The starting design is a 74-residue helical minibinder directed against a tetrapod mitochondrial cardiolipin hydrolase. All structures and binding outcomes described here come from prediction rather than experiment.

Target sequence: MLLWGRWKLAAGLAGLALSLELFYRYMRRRKPLREVLFFPVPVTCIEPVLSPMKQCSCPLPHTDSAFSRLLVQLLGAQRSLELCVFTFSSPSLARALLILHRRDVRVRVITDNDYMAAPGSQIGPLRSAGVAVRHDQSSGYMHHKFAVVDGTVVLTGSLNWTVQAFQSNKENILITDDTVIVKAYQKEFERLWEEYDPATYNFFPEKENK

Starting design: MMTRRQRERQLRLHARVALDAPNHPEFEEFQRYLREVAPGLVTEEILDDIDKLGGNPEAQEILREVFREILRAR

Binder helix 1 supplies much of the interface. Arg9 and Asp20 form salt bridges with target Asp114 and Arg127, respectively, while Leu13, His14, Val17 and Ala18 lie against a patch around target Tyr201 and Phe203. The following loop and helix 2 cover target Phe203 and Phe204, and Leu53 of helix 3 rests on target Met116 and Ala117. Residues numbered above 100 always belong to the target. Each trial is compared with the parent, the best design up to that point.

## Trial 1: E26I and E29L

With E26I and E29L, the binder is predicted to underperform the parent by a wide margin. In the parent, loop residue Glu26 hydrogen-bonds to the backbone of target Phe203, and Glu29 of helix 2 pairs with Lys207. Aliphatic side chains can do neither, which may explain the result, although the variant cannot be placed reliably on the target. The parent is retained.

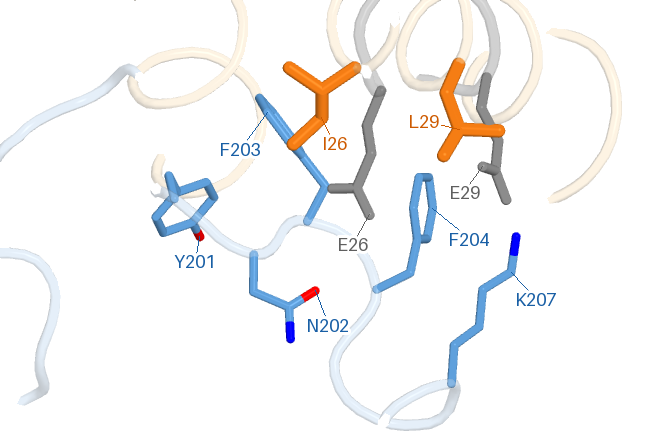
E26I and E29L are overlaid on the parent's pose near target Phe203, Phe204 and Lys207, with old side chains gray, new ones orange and target residues blue. Dashes in these pictures mark polar contacts in a single prediction; the description keeps to bonds found in a majority of the models.

## Trial 2: L53P and G54Y

Relative to the parent, L53P and G54Y make the predicted interaction weaker. Pro53 gives up the leucine's packing on target Met116 and Ala117 and its backbone hydrogen bond to Arg127, and Tyr54 in the adjacent loop takes over both. Other contacts appear, including a salt bridge from Arg16 to Asp114, while Arg9 loses its bond to Ser138. These exchanges do not clearly explain the decline, though proline may strain helix 3. Neither substitution is kept.

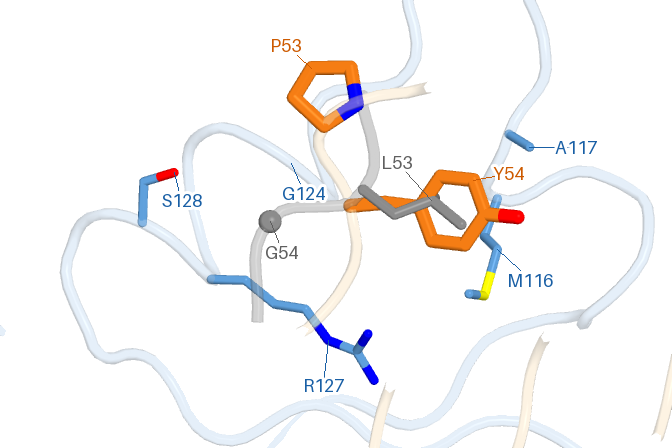
L53P and G54Y are shown with target Met116, Ala117 and Arg127.

## Trial 3: D20N and K52T

Given D20N and K52T, predicted binding drops sharply. Asp20 pairs with target Arg127 and touches Pro198, whereas Lys52 of helix 3 only grazes Ala117 and Gly124. Removing the charge opposite Arg127 is a plausible cause, but the variant has no dependable pose in which to check this. The parent stands.

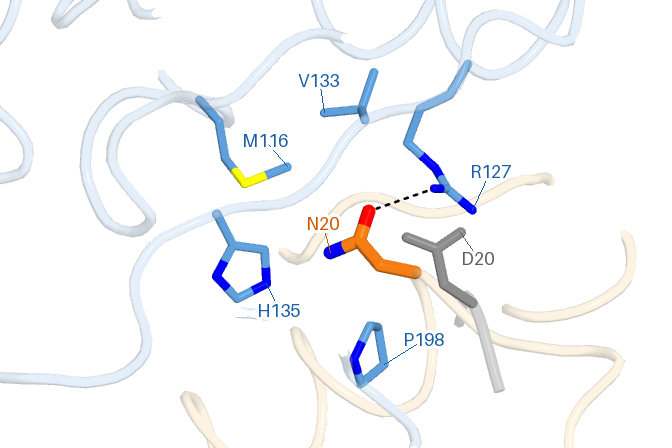
D20N is shown with target Arg127, His135 and Pro198.

## Trial 4: D20E and E29P

The combination of D20E and E29P strongly destabilizes the modelled complex. Glu20 preserves both the salt bridge to target Arg127 and the contact with Pro198. Pro29 still touches Phe204 but loses the salt bridge to Lys207, and it lacks the backbone NH that normally supports a helix. The proline is therefore the likelier cause, and the pair is discarded.

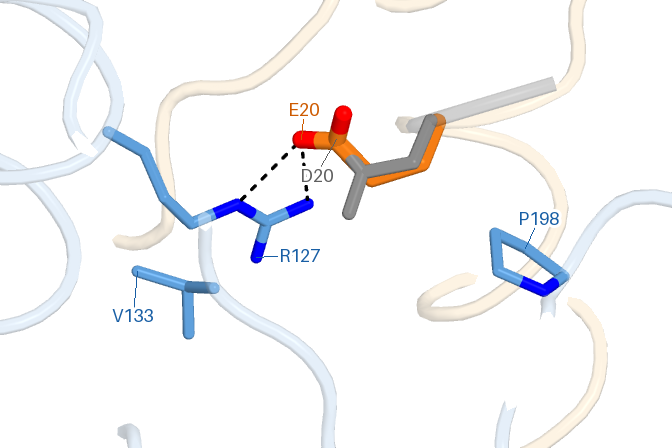
D20E is shown with target Arg127, Val133 and Pro198.

## Trial 5: A18D and G55D

A18D and G55D yield what is predicted to be a much looser binder than the parent. Ala18 sits against target Phe203, and loop residue Gly55 lightly brushes Arg127 and Ser128. No reliable arrangement emerges for the variant. Burying a carboxylate against a phenyl ring is probably costly, and replacing glycine may also constrain the loop. Both substitutions are dropped.

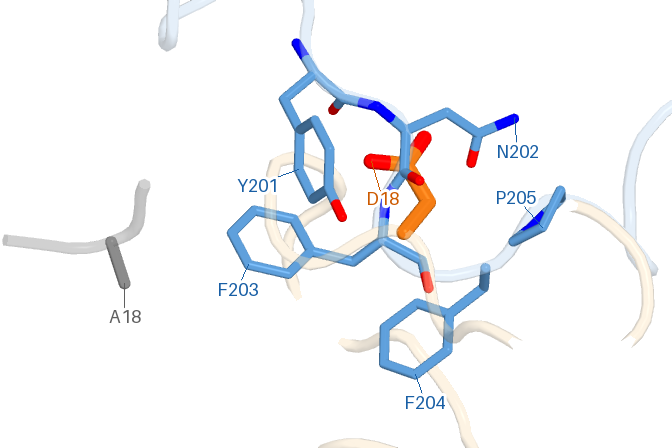
A18D is overlaid on the parent's pose near target Tyr201, Phe203 and Phe204.

## Trial 6: K52T and L53E

In predicted binding, K52T and L53E leave the binder on par with the parent, which is retained. Thr52 remains peripheral. Glu53 loses contact with target Met116 but keeps Ala117 and the backbone hydrogen bond to Arg127, and Arg16 gains packing on His135. The tolerance of K52T here suggests that D20N drove the decline in trial 3.

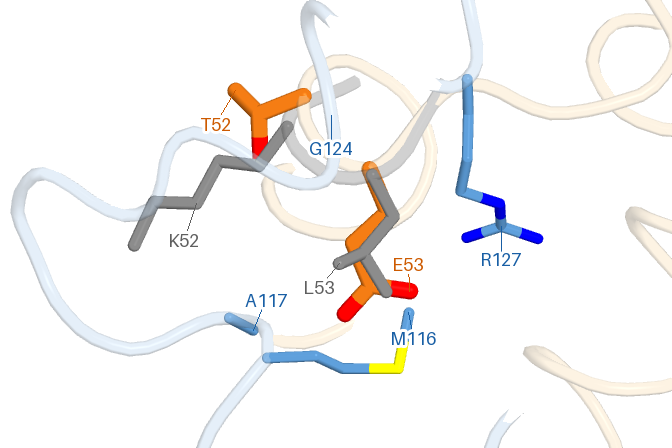
K52T and L53E are shown with target Met116, Ala117, Gly124 and Arg127.

## Trial 7: H14Y and G55D

Carrying H14Y and G55D, the binder is computed to fall far short of the parent. His14 lies against target Tyr201 and Phe203, hydrogen-bonding to the former and to the backbone of the latter. The larger tyrosine may not fit, but the variant's placement is uncertain, and G55D, shared with trial 5, could contribute to both results. The parent is unchanged.

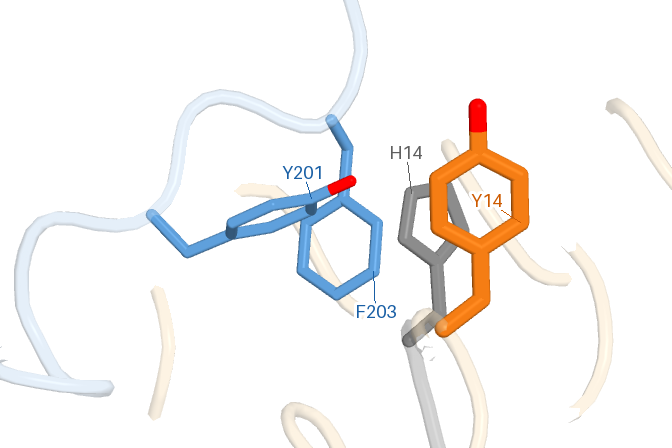
H14Y is shown with target Tyr201 and Phe203.

## Trial 8: L13F and L19K

Compared with the parent, L13F and L19K make the modelled interaction much weaker. Within helix 1, Leu13 contacts target Gln137 and Tyr201, and Leu19 scarcely reaches Arg127. Crowding by phenylalanine and repulsion between lysine and Arg127 are both possible, but without a trustworthy pose they remain conjecture. Neither substitution advances.

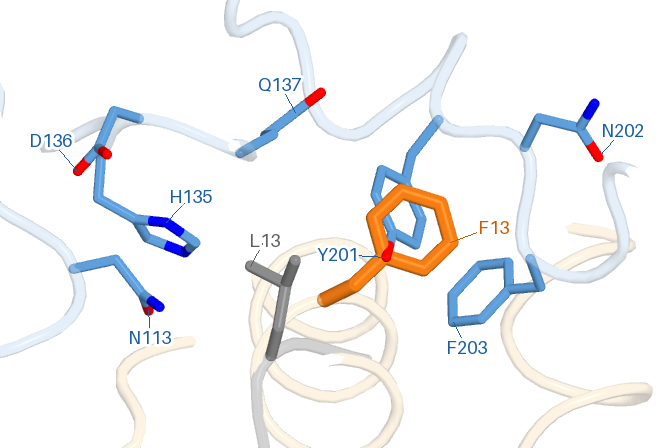
L13F is overlaid on the parent's pose near target Asn113, Gln137 and Tyr201.

## Trial 9: H24N and E26Q

With H24N and E26Q, predicted binding rises sharply. Both positions lie in the loop after helix 1. Asn24 keeps the histidine's hydrogen bonds to the backbone of target Ala199 and Tyr201 and adds one to that of Pro198. Gln26 retains the glutamate's contacts with Phe203 and Phe204 and gains a hydrogen bond to Asn202.

Neutral amides both donate and accept hydrogen bonds, which probably suits this exposed backbone, although their separate contributions are unresolved. The gain comes despite lost contacts between Arg9 and Ser138, Leu13 and Tyr201, and Val17 and Phe203. This variant becomes the parent.

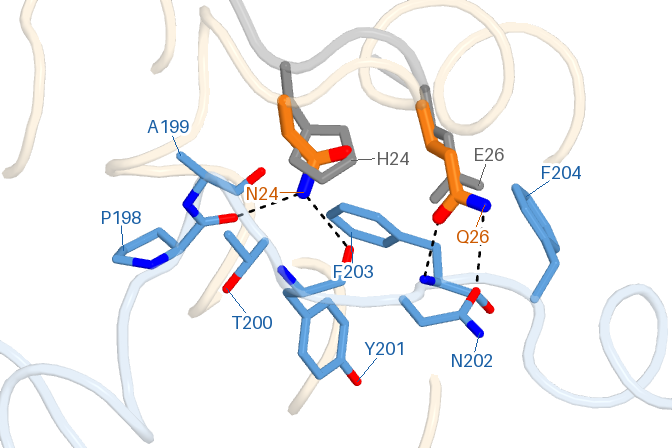
H24N and E26Q are shown with the target segment from Pro198 to Phe204.

## Trial 10: R16L and L53V

Together, R16L and L53V stabilize the predicted complex. In helix 1, Leu16 replaces the arginine's hydrogen bond to the backbone of target Asn113 with packing on that residue, and keeps its own backbone bond to His135. Arg12 now bonds to the Asn113 backbone instead. Val53 preserves the contacts with Met116, Ala117 and Arg127. Nearby, Asp49 reaches Ala117 and the Gly54 backbone bonds to Arg127, while Lys52 loses a hydrogen bond to Ala117. The smaller side chains may let the helices settle closer, and both are carried forward in the new parent.

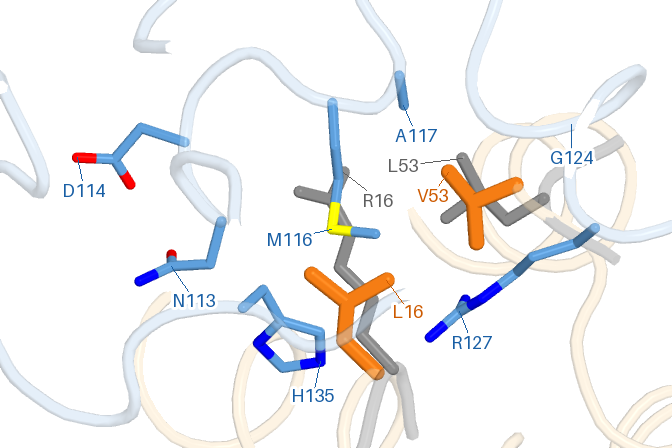
R16L and L53V are shown with target Asn113, Met116, Ala117, Arg127 and His135.

## Trial 11: H14D and G40H

The variant with H14D and G40H is expected to bind about as tightly as the parent. Asp14 keeps the hydrogen bond to target Tyr201 and the packing on Tyr201 and Phe203, but loses the bond to the Phe203 backbone. A new hydrogen bond from Gln10 to Tyr201 may compensate. Position 40 in helix 2 makes no consistent target contact with either residue. The parent is retained.

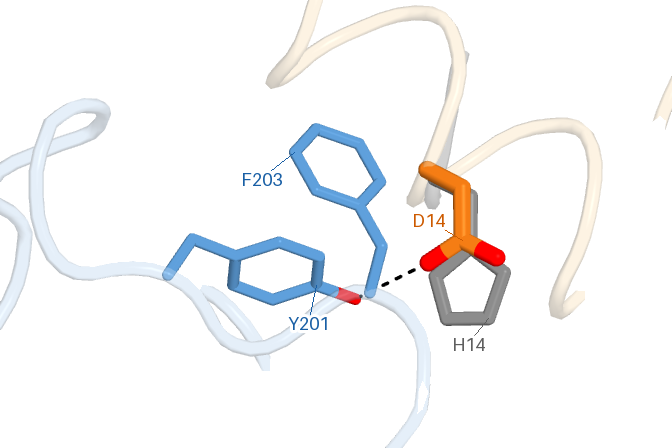
H14D is shown with target Tyr201 and Phe203.

## Trial 12: E29Q and G55A

In terms of computed binding, E29Q and G55A make the binder inferior to the parent. Gln29 still rests on target Phe204 but cannot form the salt bridge to Lys207. Ala55, like glycine, only skims Arg127. Val53 loses its backbone bond to that arginine, while Asp20 recovers a salt bridge to it that the parent lacks. Either the missing charge or a shifted loop could be responsible, and the pair is set aside.

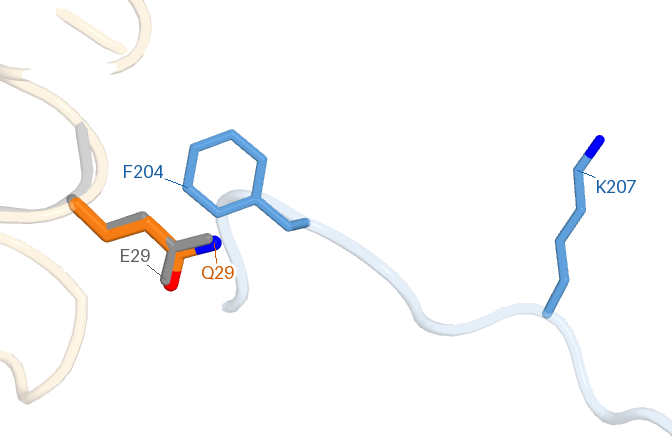
E29Q is shown with target Phe204 and Lys207.

## Trial 13: L13K and Y33F

With L13K and Y33F, the binder is predicted to underperform the parent. Lys13 stays against target Asn113 but trades packing on Gln137 for a hydrogen bond to the Ser138 backbone. Phe33 in helix 2 contacts Phe204 as the tyrosine does. His14 loses its bond to the Phe203 backbone, although Arg12, Val17 and Asp20 gain contacts. Lysine may disturb the seating of helix 1, but these mixed changes give no clear explanation. Neither substitution is kept.

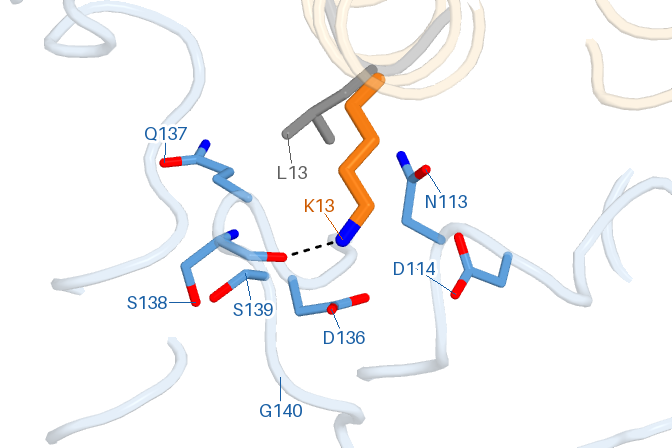
L13K is shown with target Asn113, Gln137 and Ser138.

## Trial 14: K52A and R72A

Relative to the parent, K52A and R72A make the predicted interaction neither appreciably stronger nor weaker. Ala52 has only glancing contact with target Ala117, against which the lysine rests, and position 72 in helix 4 has no persistent target contact before or after. Both long side chains appear dispensable, and the parent stands.

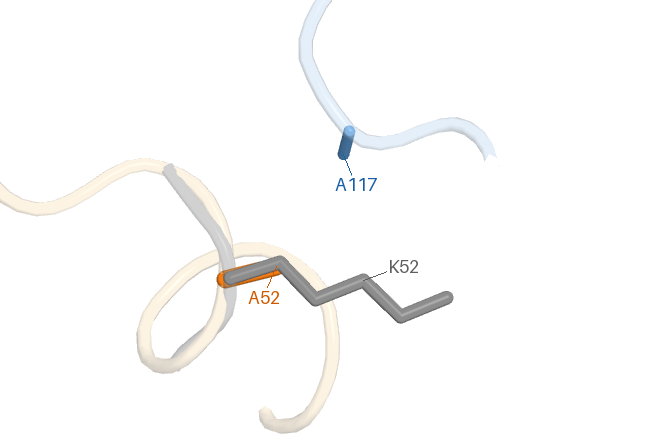
K52A is shown with target Ala117.

## Trial 15: V17I and E29I

Given V17I and E29I, modelled binding drops. Ile17 meets the same target residues as valine: Gln137, Pro198, Tyr201 and Phe203. Ile29 keeps Phe204 but forfeits the salt bridge to Lys207. His14 also loses its bond to the Phe203 backbone, and Gln26 its packing on Phe204. The lost charge fits the other results at position 29, though extra bulk at position 17 may contribute. The pair is not adopted.

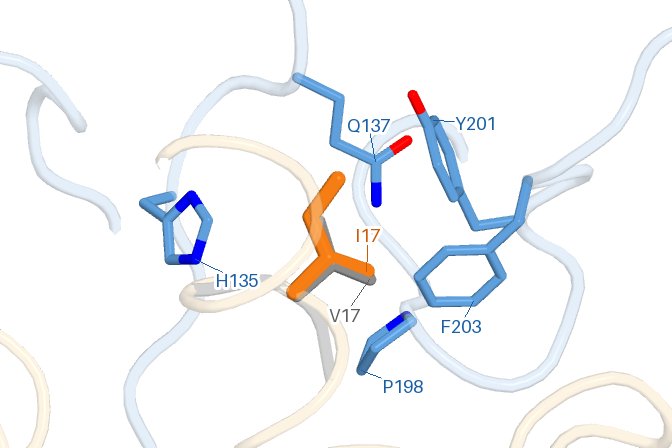
V17I is shown with target Gln137, Pro198, Tyr201 and Phe203.

## Final design and target preferences

The best design is that of trial 10, which carries R16L, H24N, E26Q and L53V. It is predicted to bind far better than the starting design, and its interface is modelled with confidence.

Final design: MMTRRQRERQLRLHALVALDAPNNPQFEEFQRYLREVAPGLVTEEILDDIDKVGGNPEAQEILREVFREILRAR

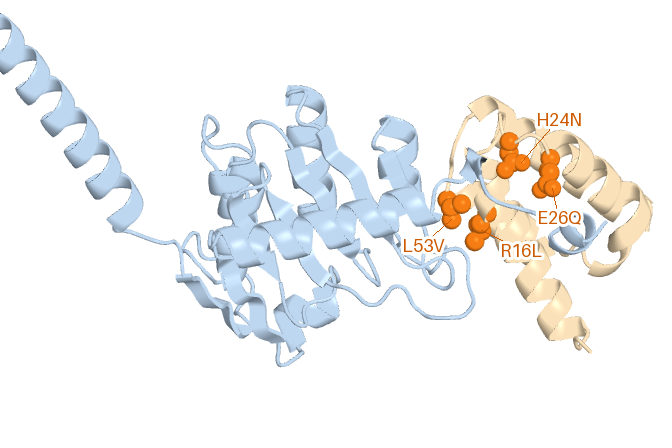
The final complex is shown with the target pale blue, the binder pale orange and side chains that differ from the start as orange spheres.

The predictions favor a binder that covers the target segment from Pro198 to Phe204 with both packing and hydrogen bonds. Small nonpolar residues at binder positions 17, 18 and 21 and aromatics at 30 and 33 provide the packing. Neutral amides at 24 and 26, with a compact polar residue at 14, provide the hydrogen bonds. Glutamate appears preferred at 29, opposite target Lys207: every variant replacing it fares worse, although each carries a second substitution.

Around target Asn113 to Ala117, the favored arrangement has arginines at 9 and 12, leucine at 13, and Leu16 together with Val53, whose backbone engages Arg127. Positions 40, 52 and 72 appear tolerant. With the caveat that all substitutions come in pairs, the predictions argue against proline in the contacting helices, added bulk at 13, 14 or 17, charge at 13 or 18, and replacement of Asp20 or Gly55.